The target was a DUF5615 domain-containing protein.

Target sequence: MSLEFLVDENVNFKIISALRKNGYIVLSICESYSGLSDNEVLNLAYKNHQILITEDSDFGELVFSYRSFQAGVIFLRYHFSEIDDIINSLLNVIDKYQDQLYKNFSVITKNKIRIREL

Starting minibinder sequence: NLAALLAELAETQRRIERMEEILERLKRAFRREVREHGDSEEAQRIQRRLTAAFAEFMRLIGEAAEINREIEAILNQ

The two are predicted to dock like this:
């Protein structure tokens, strides 16, 4: 299990905890320790060979606006009542796609997974 | 004062490299611990050290970015 994840501050800790319990390196951005813009966060994930997990749709716009894929992104879209379902979906995606996730923009909902290679 | 900023940037970059080494050692220790013992108390201690080290790494990255902006301001005036 060599995958690493960078999560933004808005990702629910239950998701972070589940990934860590499965042996993944998960590092979280804390507002008190960072003055980085969204683009700087994306570049940081790329330089550190990390997959960014976010619930913020603004990262989707950044990734596609530059046409060059700087880091793999997993965008989670779910209602708070679906948290256990989204965790299961996320773990299944990670198990299935592995290193491919570093070069993909992946959208995960309760019932659907969309993956785009860039 | 450009020379001072360049020297400060070089020092900050060296500290970033050291933090990268520390982070890599902690990541290896975390992966090994979870593989062998699961979500143990030791795994949780290593995770806390990772969190602290990553916070310092991010602080240094921000410092370097600020120094670069100051250098750019001098060069573009």
């Amino acid at each position: 299990m060599s995958l690493e994840f960078l999560v933004d501050e808005n990702v629910n800790f239950k998701i972070i905890s589940a990934l860590r319990k499965n042996g993944y390196i998960v590092l979280s951005i804390c507002e008190s320790y960072s003055g980085l813009s969204d683009n700087e966060v994306l570049n940081l994930a790329y330089k550190n060979h990390q997959i960014l997990i976010t619930e913020d749709s603004d990262f989707g716009e950044l990734v596609f606006s530059y046409r060059s894929f700087q880091a793999g992104v997993i965008f989670l879209r779910y209602h708070f009542s679906e948290i256990d379902d989204i965790i299961n979906s996320l773990l299944n995606v990670i198990d299935k796609y592995q290193d491919q996730l570093y070069k993909n923009f992946s959208v995960i909902t309760k019932n659907k997974i969309r993956i785009r290679e860039l | 004062n450009l020379a001072a900023l360049l020297a400060e940037l070089a020092e900050t970059q060296r500290r970033i490299e050291r933090m990268e080494e520390i982070l890599e050692r902690l990541k290896r220790a975390f992966r090994r611990e979870v593989r062998e013992h699961g979500d143990s108390e030791e795994a949780q201690r290593i995770q806390r050290r990772l969190t602290a080290a990553f916070a310092e790494f991010m602080r240094l990255i921000g410092e370097a970015a600020e120094i670069n902006r100051e250098i750019e301001a001098i060069l573009n005036q």

Nothing was measured in a lab: every structure and outcome came from computer prediction.

In the first round, with F30→H and L50→E, predicted binding came out weaker than for the parent, the best design so far. F30, in the binder's first helix, had rested against target R20, G23 and I25, while L50, in the second helix, had grazed target I25 and L27. The variant docked differently, leaving H30 without a lasting partner and E50 brushing target R116. Making both hydrophobic side chains polar may have cost the original fit, and neither substitution was kept.

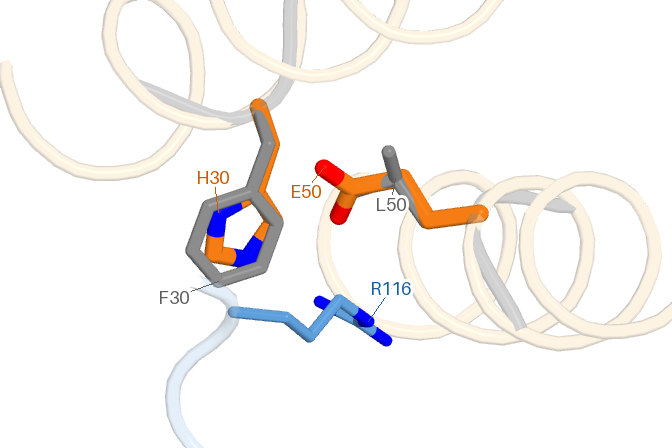
F30→H and L50→E near target R116, with the old binder overlaid on the new pose, old side chains in gray, new ones in orange and target residues in blue. Dashes in these pictures mark polar contacts in a single prediction; the text follows the consensus of the predictions, so the two can differ.

In the second round's simulations, the D39→Y variant was predicted to bind more favorably than the parent. The aspartate, in the binder's loop, had lain against target K21, whereas tyrosine reached both R20 and K21. An aromatic ring can lie along the long side chains of arginine and lysine, which plausibly outweighed the loss of a complementary charge. This variant became the parent.

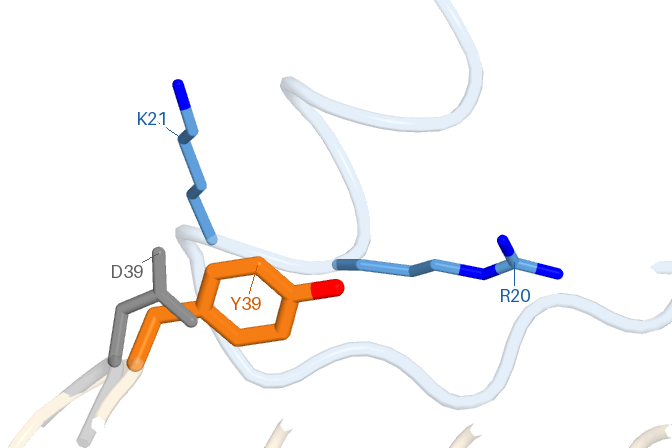
D39→Y beside target R20 and K21.

The next variant, carrying F30→E and R31→D, was expected to bind far more weakly than the parent. These first-helix neighbors had shared target I25, with F30 also touching target G23 and R31 target S2. The binder now sat differently, with E30 in a salt bridge to target R116 and D31 lacking a regular partner. Short acidic side chains probably made a poor cover for the isoleucine, and the pair was dropped.

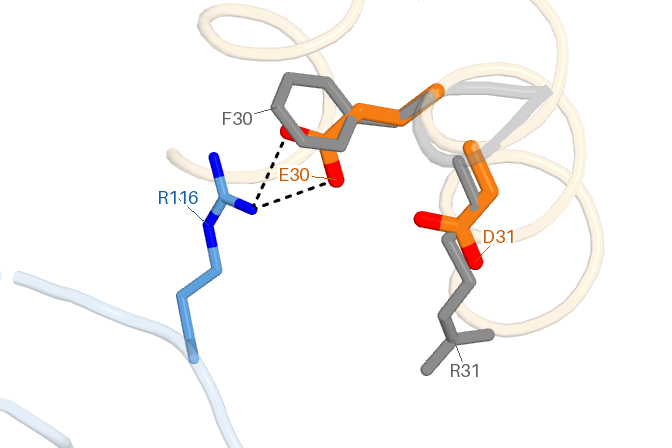
F30→E and R31→D with target R116, the old binder overlaid on the new pose.

Per the model's prediction, F30→Y and F57→Y in round four probably boosted affinity. Y30 stayed against target I25, though it lost the phenylalanine's contact with target G23. In the second helix, F57 had only skimmed target L44 and N48, but Y57 settled on the leucine and hydrogen-bonded to the asparagine. A ring tipped with a hydroxyl suits such a mixed surface, although the gain could not be assigned to either substitution alone. Both were carried forward.

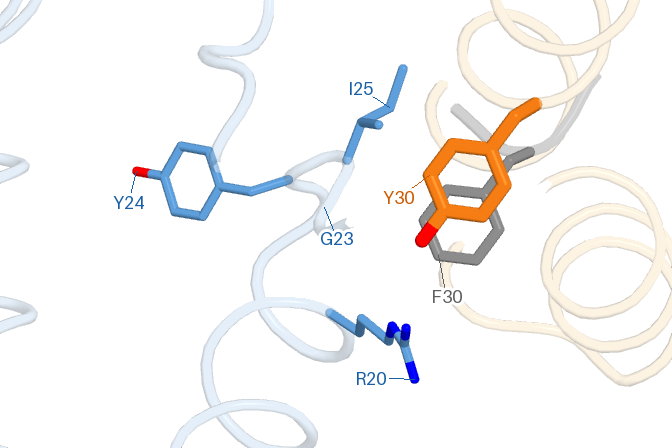
F30→Y among target R20, G23, Y24 and I25.

With Q47→M and M58→I, both in the second helix, computed binding came out stronger than for the parent. Q47 had hydrogen-bonded to target R20 and the backbone of target V26; methionine gave up those bonds but still leaned on the arginine. At binder position 58, the branched isoleucine kept target S34 and exchanged target L44 for I29. Nonpolar packing may have more than repaid the lost hydrogen bonds, and the two substitutions entered the parent together.

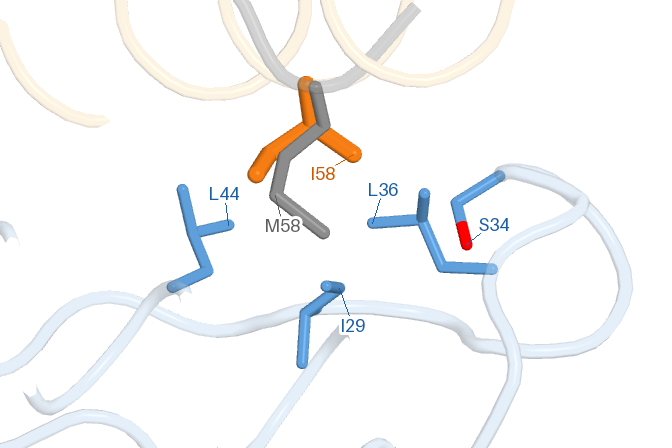
M58→I among target I29, S34, L36 and L44.

When round six was simulated, the variant with K27→E and T51→D was computed to bind far less favorably than the parent. K27, in the first helix, had lain against target I25 and formed a salt bridge with target E4, which a glutamate would be expected to repel. T51, in the second helix, had lightly touched target R20 and L27. The binder relocated, with E27 grazing target R114 and D51 meeting target F64, R67 and R116. Despite salt bridges to those last two arginines, the variant was discarded.

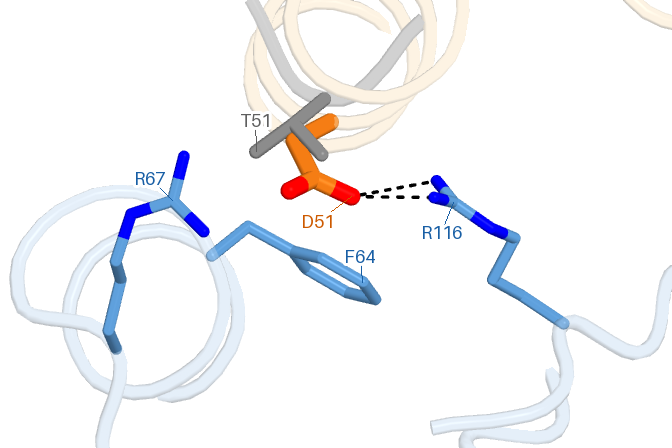
T51→D with target F64, R67 and R116, the old binder overlaid on the new pose.

The lone substitution R31→W was predicted to give a much looser complex than the parent did. In the parent, R31 touched target S2 and I25 and paired with the charge of target E4. Tryptophan instead lay against target S65 and R67 in another binding arrangement. Its bulky, neutral ring could not replace the salt bridge, a likely reason for the loss, so arginine stayed.

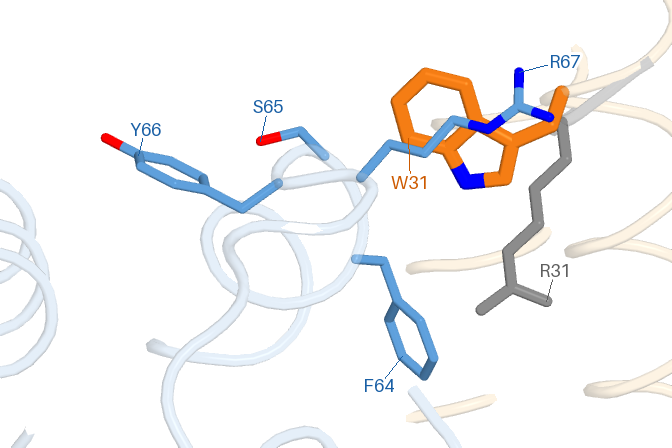
R31→W with target F64, S65, Y66 and R67, the old binder overlaid on the new pose.

Y30→A with F54→Y, in round eight, sharply lowered the modelled affinity. In the current parent, Y30 covered target I25 and hydrogen-bonded to the backbone of target R20 and Y24; alanine retained only a faint touch on the isoleucine. In the second helix, Y54 kept the phenylalanine's contacts with target L6 and L27, lost S28 and added a hydrogen bond to Q50. Binder I58 also picked up target L44. These gains apparently could not offset the missing ring at position 30, though the new hydroxyl may have had its own cost. Neither substitution was kept.

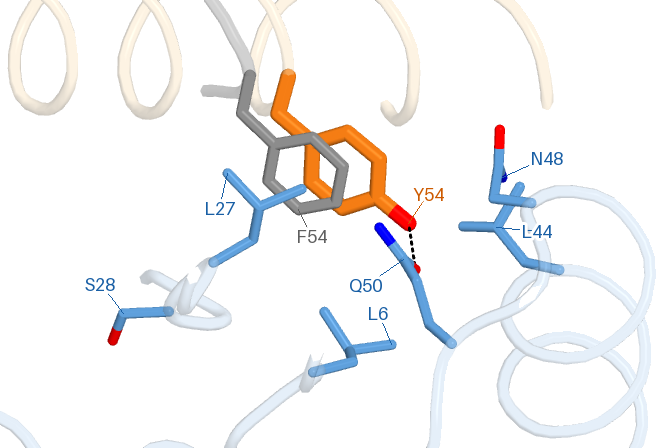
F54→Y among target L6, L27, S28, L44, N48 and Q50.

With F54→L and I61→Y, predicted binding came out far weaker than for the parent. F54 had spanned target L6, L27 and S28, but the smaller leucine reached only L27. Farther along the second helix, Y61 met target L36 and L44 just as isoleucine had, and elsewhere binder E20 gained a salt bridge to target K47. Thinner packing at position 54 was the visible suspect, although the pairing left that unproven. The parent stood.

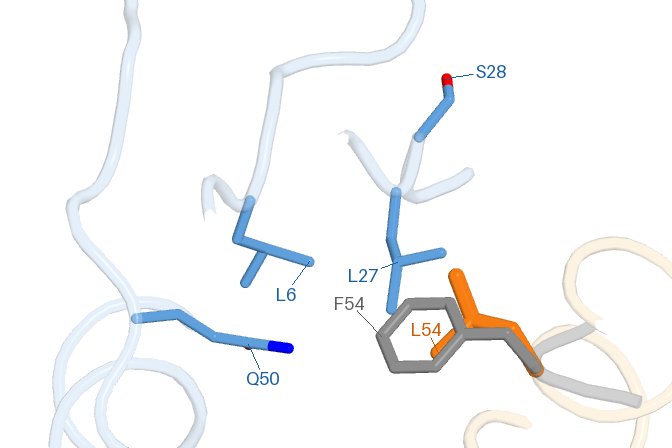
F54→L among target L6, L27, S28 and Q50.

In simulations for round ten, the K27→E and G62→V variant was predicted to bind much less favorably than the parent. It could not be placed reliably on the target, so its new contacts were unknown. The charge reversal again removed the lysine that paired with target E4, while valine added bulk where the second helix passed close to target S34 and L36. Repulsion or crowding could have been responsible, and both substitutions were dropped.

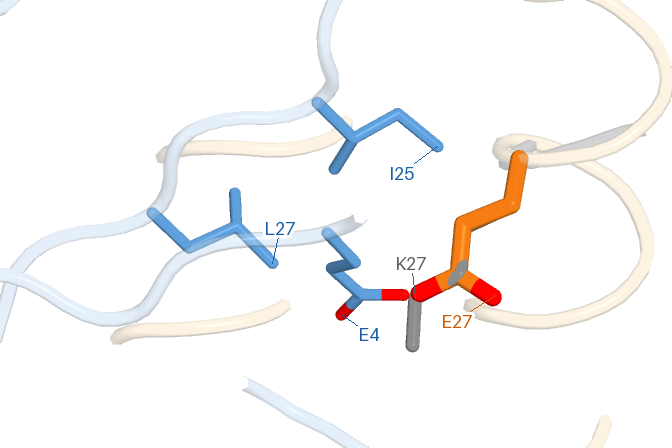
K27→E with target E4, I25 and L27, the variant overlaid on the earlier design's pose.

The variant combining T51→F and R59→F was expected to hold the target far more weakly than the parent. Neither second-helix residue had contributed much: T51 skimmed target R20 and L27, and R59 had no consistent partner. No dependable arrangement emerged for the variant, so contacts could not explain the loss. Perhaps position 51 lacked room for a ring. The parent was retained.

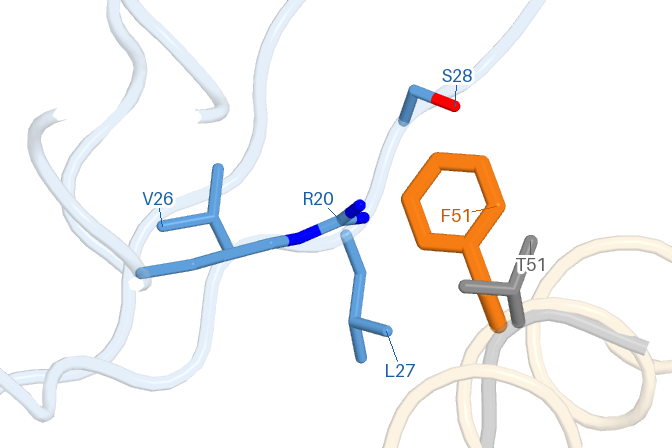
T51→F with target R20, V26, L27 and S28, the variant overlaid on the earlier design's pose.

As modelled, M47→R and R69→K in round twelve probably cut affinity greatly. M47 had leaned on target R20, and R69, late in the second helix, had formed a salt bridge with target E40. In a different placement, binder R47 met target F64, while K69 touched target H79 and hydrogen-bonded to target S81. Arginine at position 47 would have brought like charges together at the original site, a plausible cause that was not tested alone. Neither change survived.

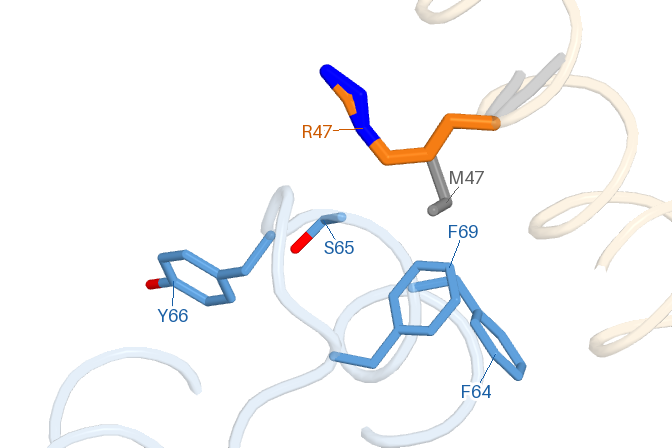
M47→R with target F64, S65, Y66 and F69, the old binder overlaid on the new pose.

With E20→D and I58→V, modelled binding fell far below the parent's. Binder E20, in the first helix, had just reached target K47, and I58 had nestled against target I29 and S34. The binder moved, bringing D20 into a salt bridge with target R116 and V58 against target S57 and R77. Each side chain lost only one carbon, and the old contacts did not readily explain so large an effect. The pair was rejected.

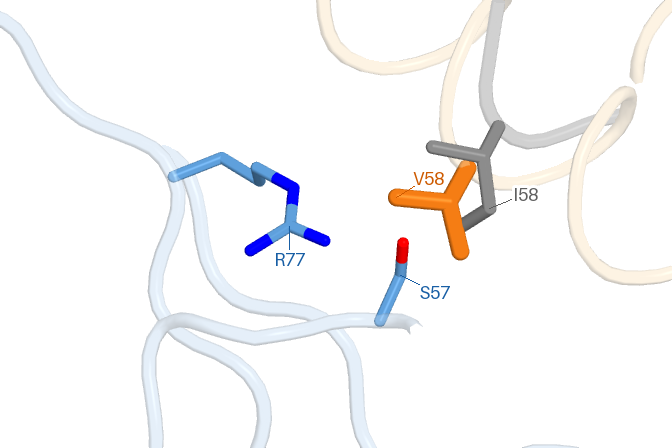
I58→V with target S57 and R77, the old binder overlaid on the new pose.

Simulated with the target in round fourteen, the K27→L and F54→M variant was predicted to bind far less favorably than the parent. It gave up the lysine's salt bridge to target E4 and the ring that covered target L6, L27 and S28. Binder L27 instead found target F64 and F69, and M54 found target G60, F64 and F105. Hydrophobic contacts on another surface seemed a poor exchange for matched charge and shape, and the parent remained.

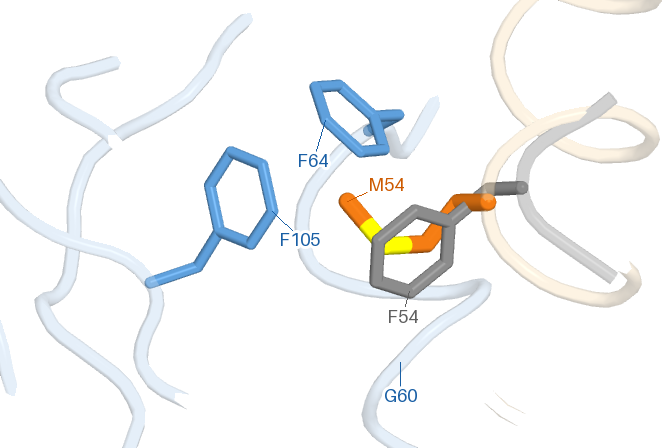
F54→M with target G60, F64 and F105, the old binder overlaid on the new pose.

For Y30→I with R69→H, the expectation was much weaker binding than for the parent. Isoleucine could not reproduce the tyrosine's hydrogen bonds to the target backbone, and histidine, being mostly neutral, was an unlikely replacement in the salt bridge to target E40. In the altered complex, I30 had no stable contact, while H69 touched target H79 and hydrogen-bonded to target E82. Either loss could have mattered, and both substitutions were set aside.

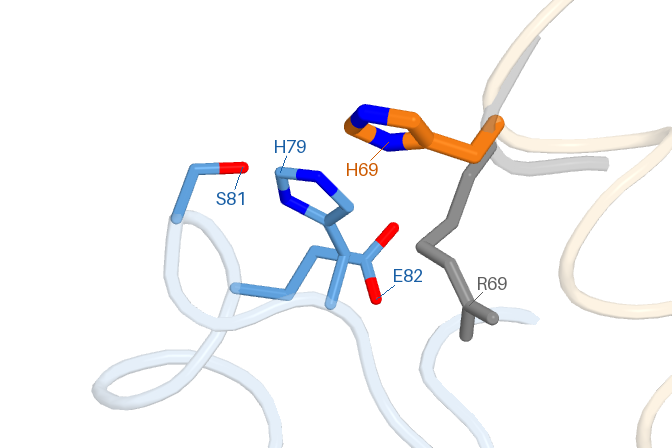
R69→H with target H79, S81 and E82, the old binder overlaid on the new pose.

Y57→K and R59→E, in round sixteen, lowered the computed affinity. K57 preserved the hydrogen bond to target N48 but lost the ring's packing against target L44. E59 merely brushed target Y33, from a position that had been unengaged. This suggested that Y57 offered more than a hydrogen bond, although the charge reversal at position 59 could also have contributed. The parent was unchanged.

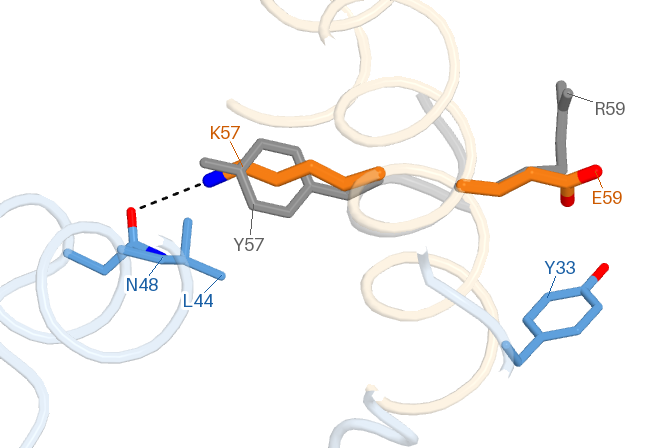
Y57→K and R59→E with target Y33, L44 and N48.

With T51→S, predicted binding came out about equal to the parent's. Where threonine had only grazed target R20 and L27, serine hydrogen-bonded to the arginine, and binder E20 gained a salt bridge to target K47. Such polar bonds compete with water, which may be why they brought no clear benefit. Threonine was retained.

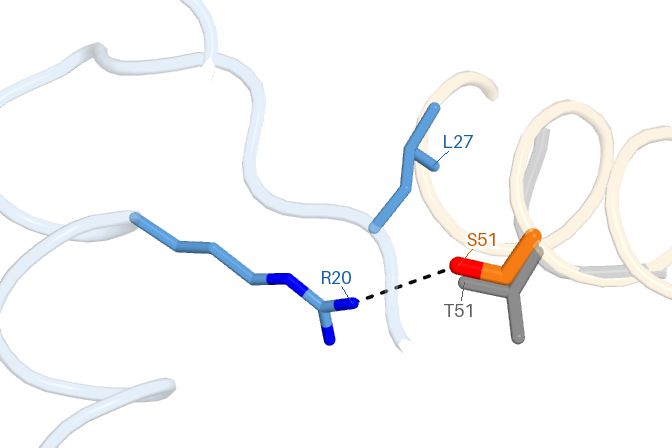
T51→S beside target R20 and L27.

In round eighteen's simulations, the R31→S and F54→I variant was predicted to bind far less favorably than the parent. Serine kept none of the arginine's contacts with target S2, E4 and I25, and I54 left the patch around target L6 and L27 for target F105. As the binder shifted, Y30 lost its bond to the backbone of target Y24, V34 left target G23, and I61 left target L36. Shrinking two central side chains seemed to unsettle their neighbors too, and the variant was dropped.

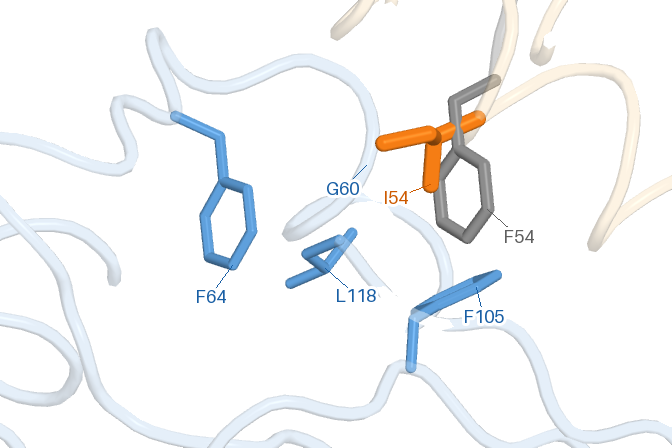
F54→I with target G60, F64, F105 and L118, the old binder overlaid on the new pose.

The best design overall was the parent established in round five, carrying F30→Y, D39→Y, Q47→M, F57→Y and M58→I. It was predicted to bind far better than the starting design, and its interface was modelled with confidence.

Final sequence: NLAALLAELAETQRRIERMEEILERLKRAYRREVREHGYSEEAQRIMRRLTAAFAEYIRLIGEAAEINREIEAILNQ

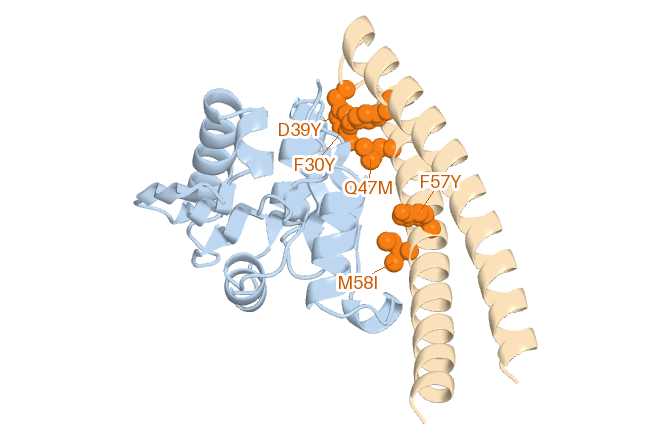
The whole final complex, with the target in pale blue, the binder in pale orange and side chains that differ from the start as orange spheres.

On the binder's first helix, the predictions favored long, positive side chains, K27 and R31, that paired with target E4 while covering target I25. Beside them they favored an aromatic residue at position 30, where tyrosine also reached the target backbone, with V34 resting on target G23. Around target R20 and K21, the preferred design used uncharged packing from Y39 in the loop and M47 in the second helix.

Along the rest of that helix, the predictions favored phenylalanine at position 54 over target L6, L27 and S28, and tyrosine at 57 against target L44 and N48. Isoleucines at 58 and 61 covered target I29, S34, L36 and L44, R69 paired with target E40, and position 51 accepted a small hydroxyl-bearing side chain.

The predictions disfavored removing the positive charges facing target E4, giving up the rings at binder positions 30, 54 and 57, and putting bulk or negative charge at 51, although most of that evidence came from paired substitutions. New contacts on other faces of the target never made up for leaving this site.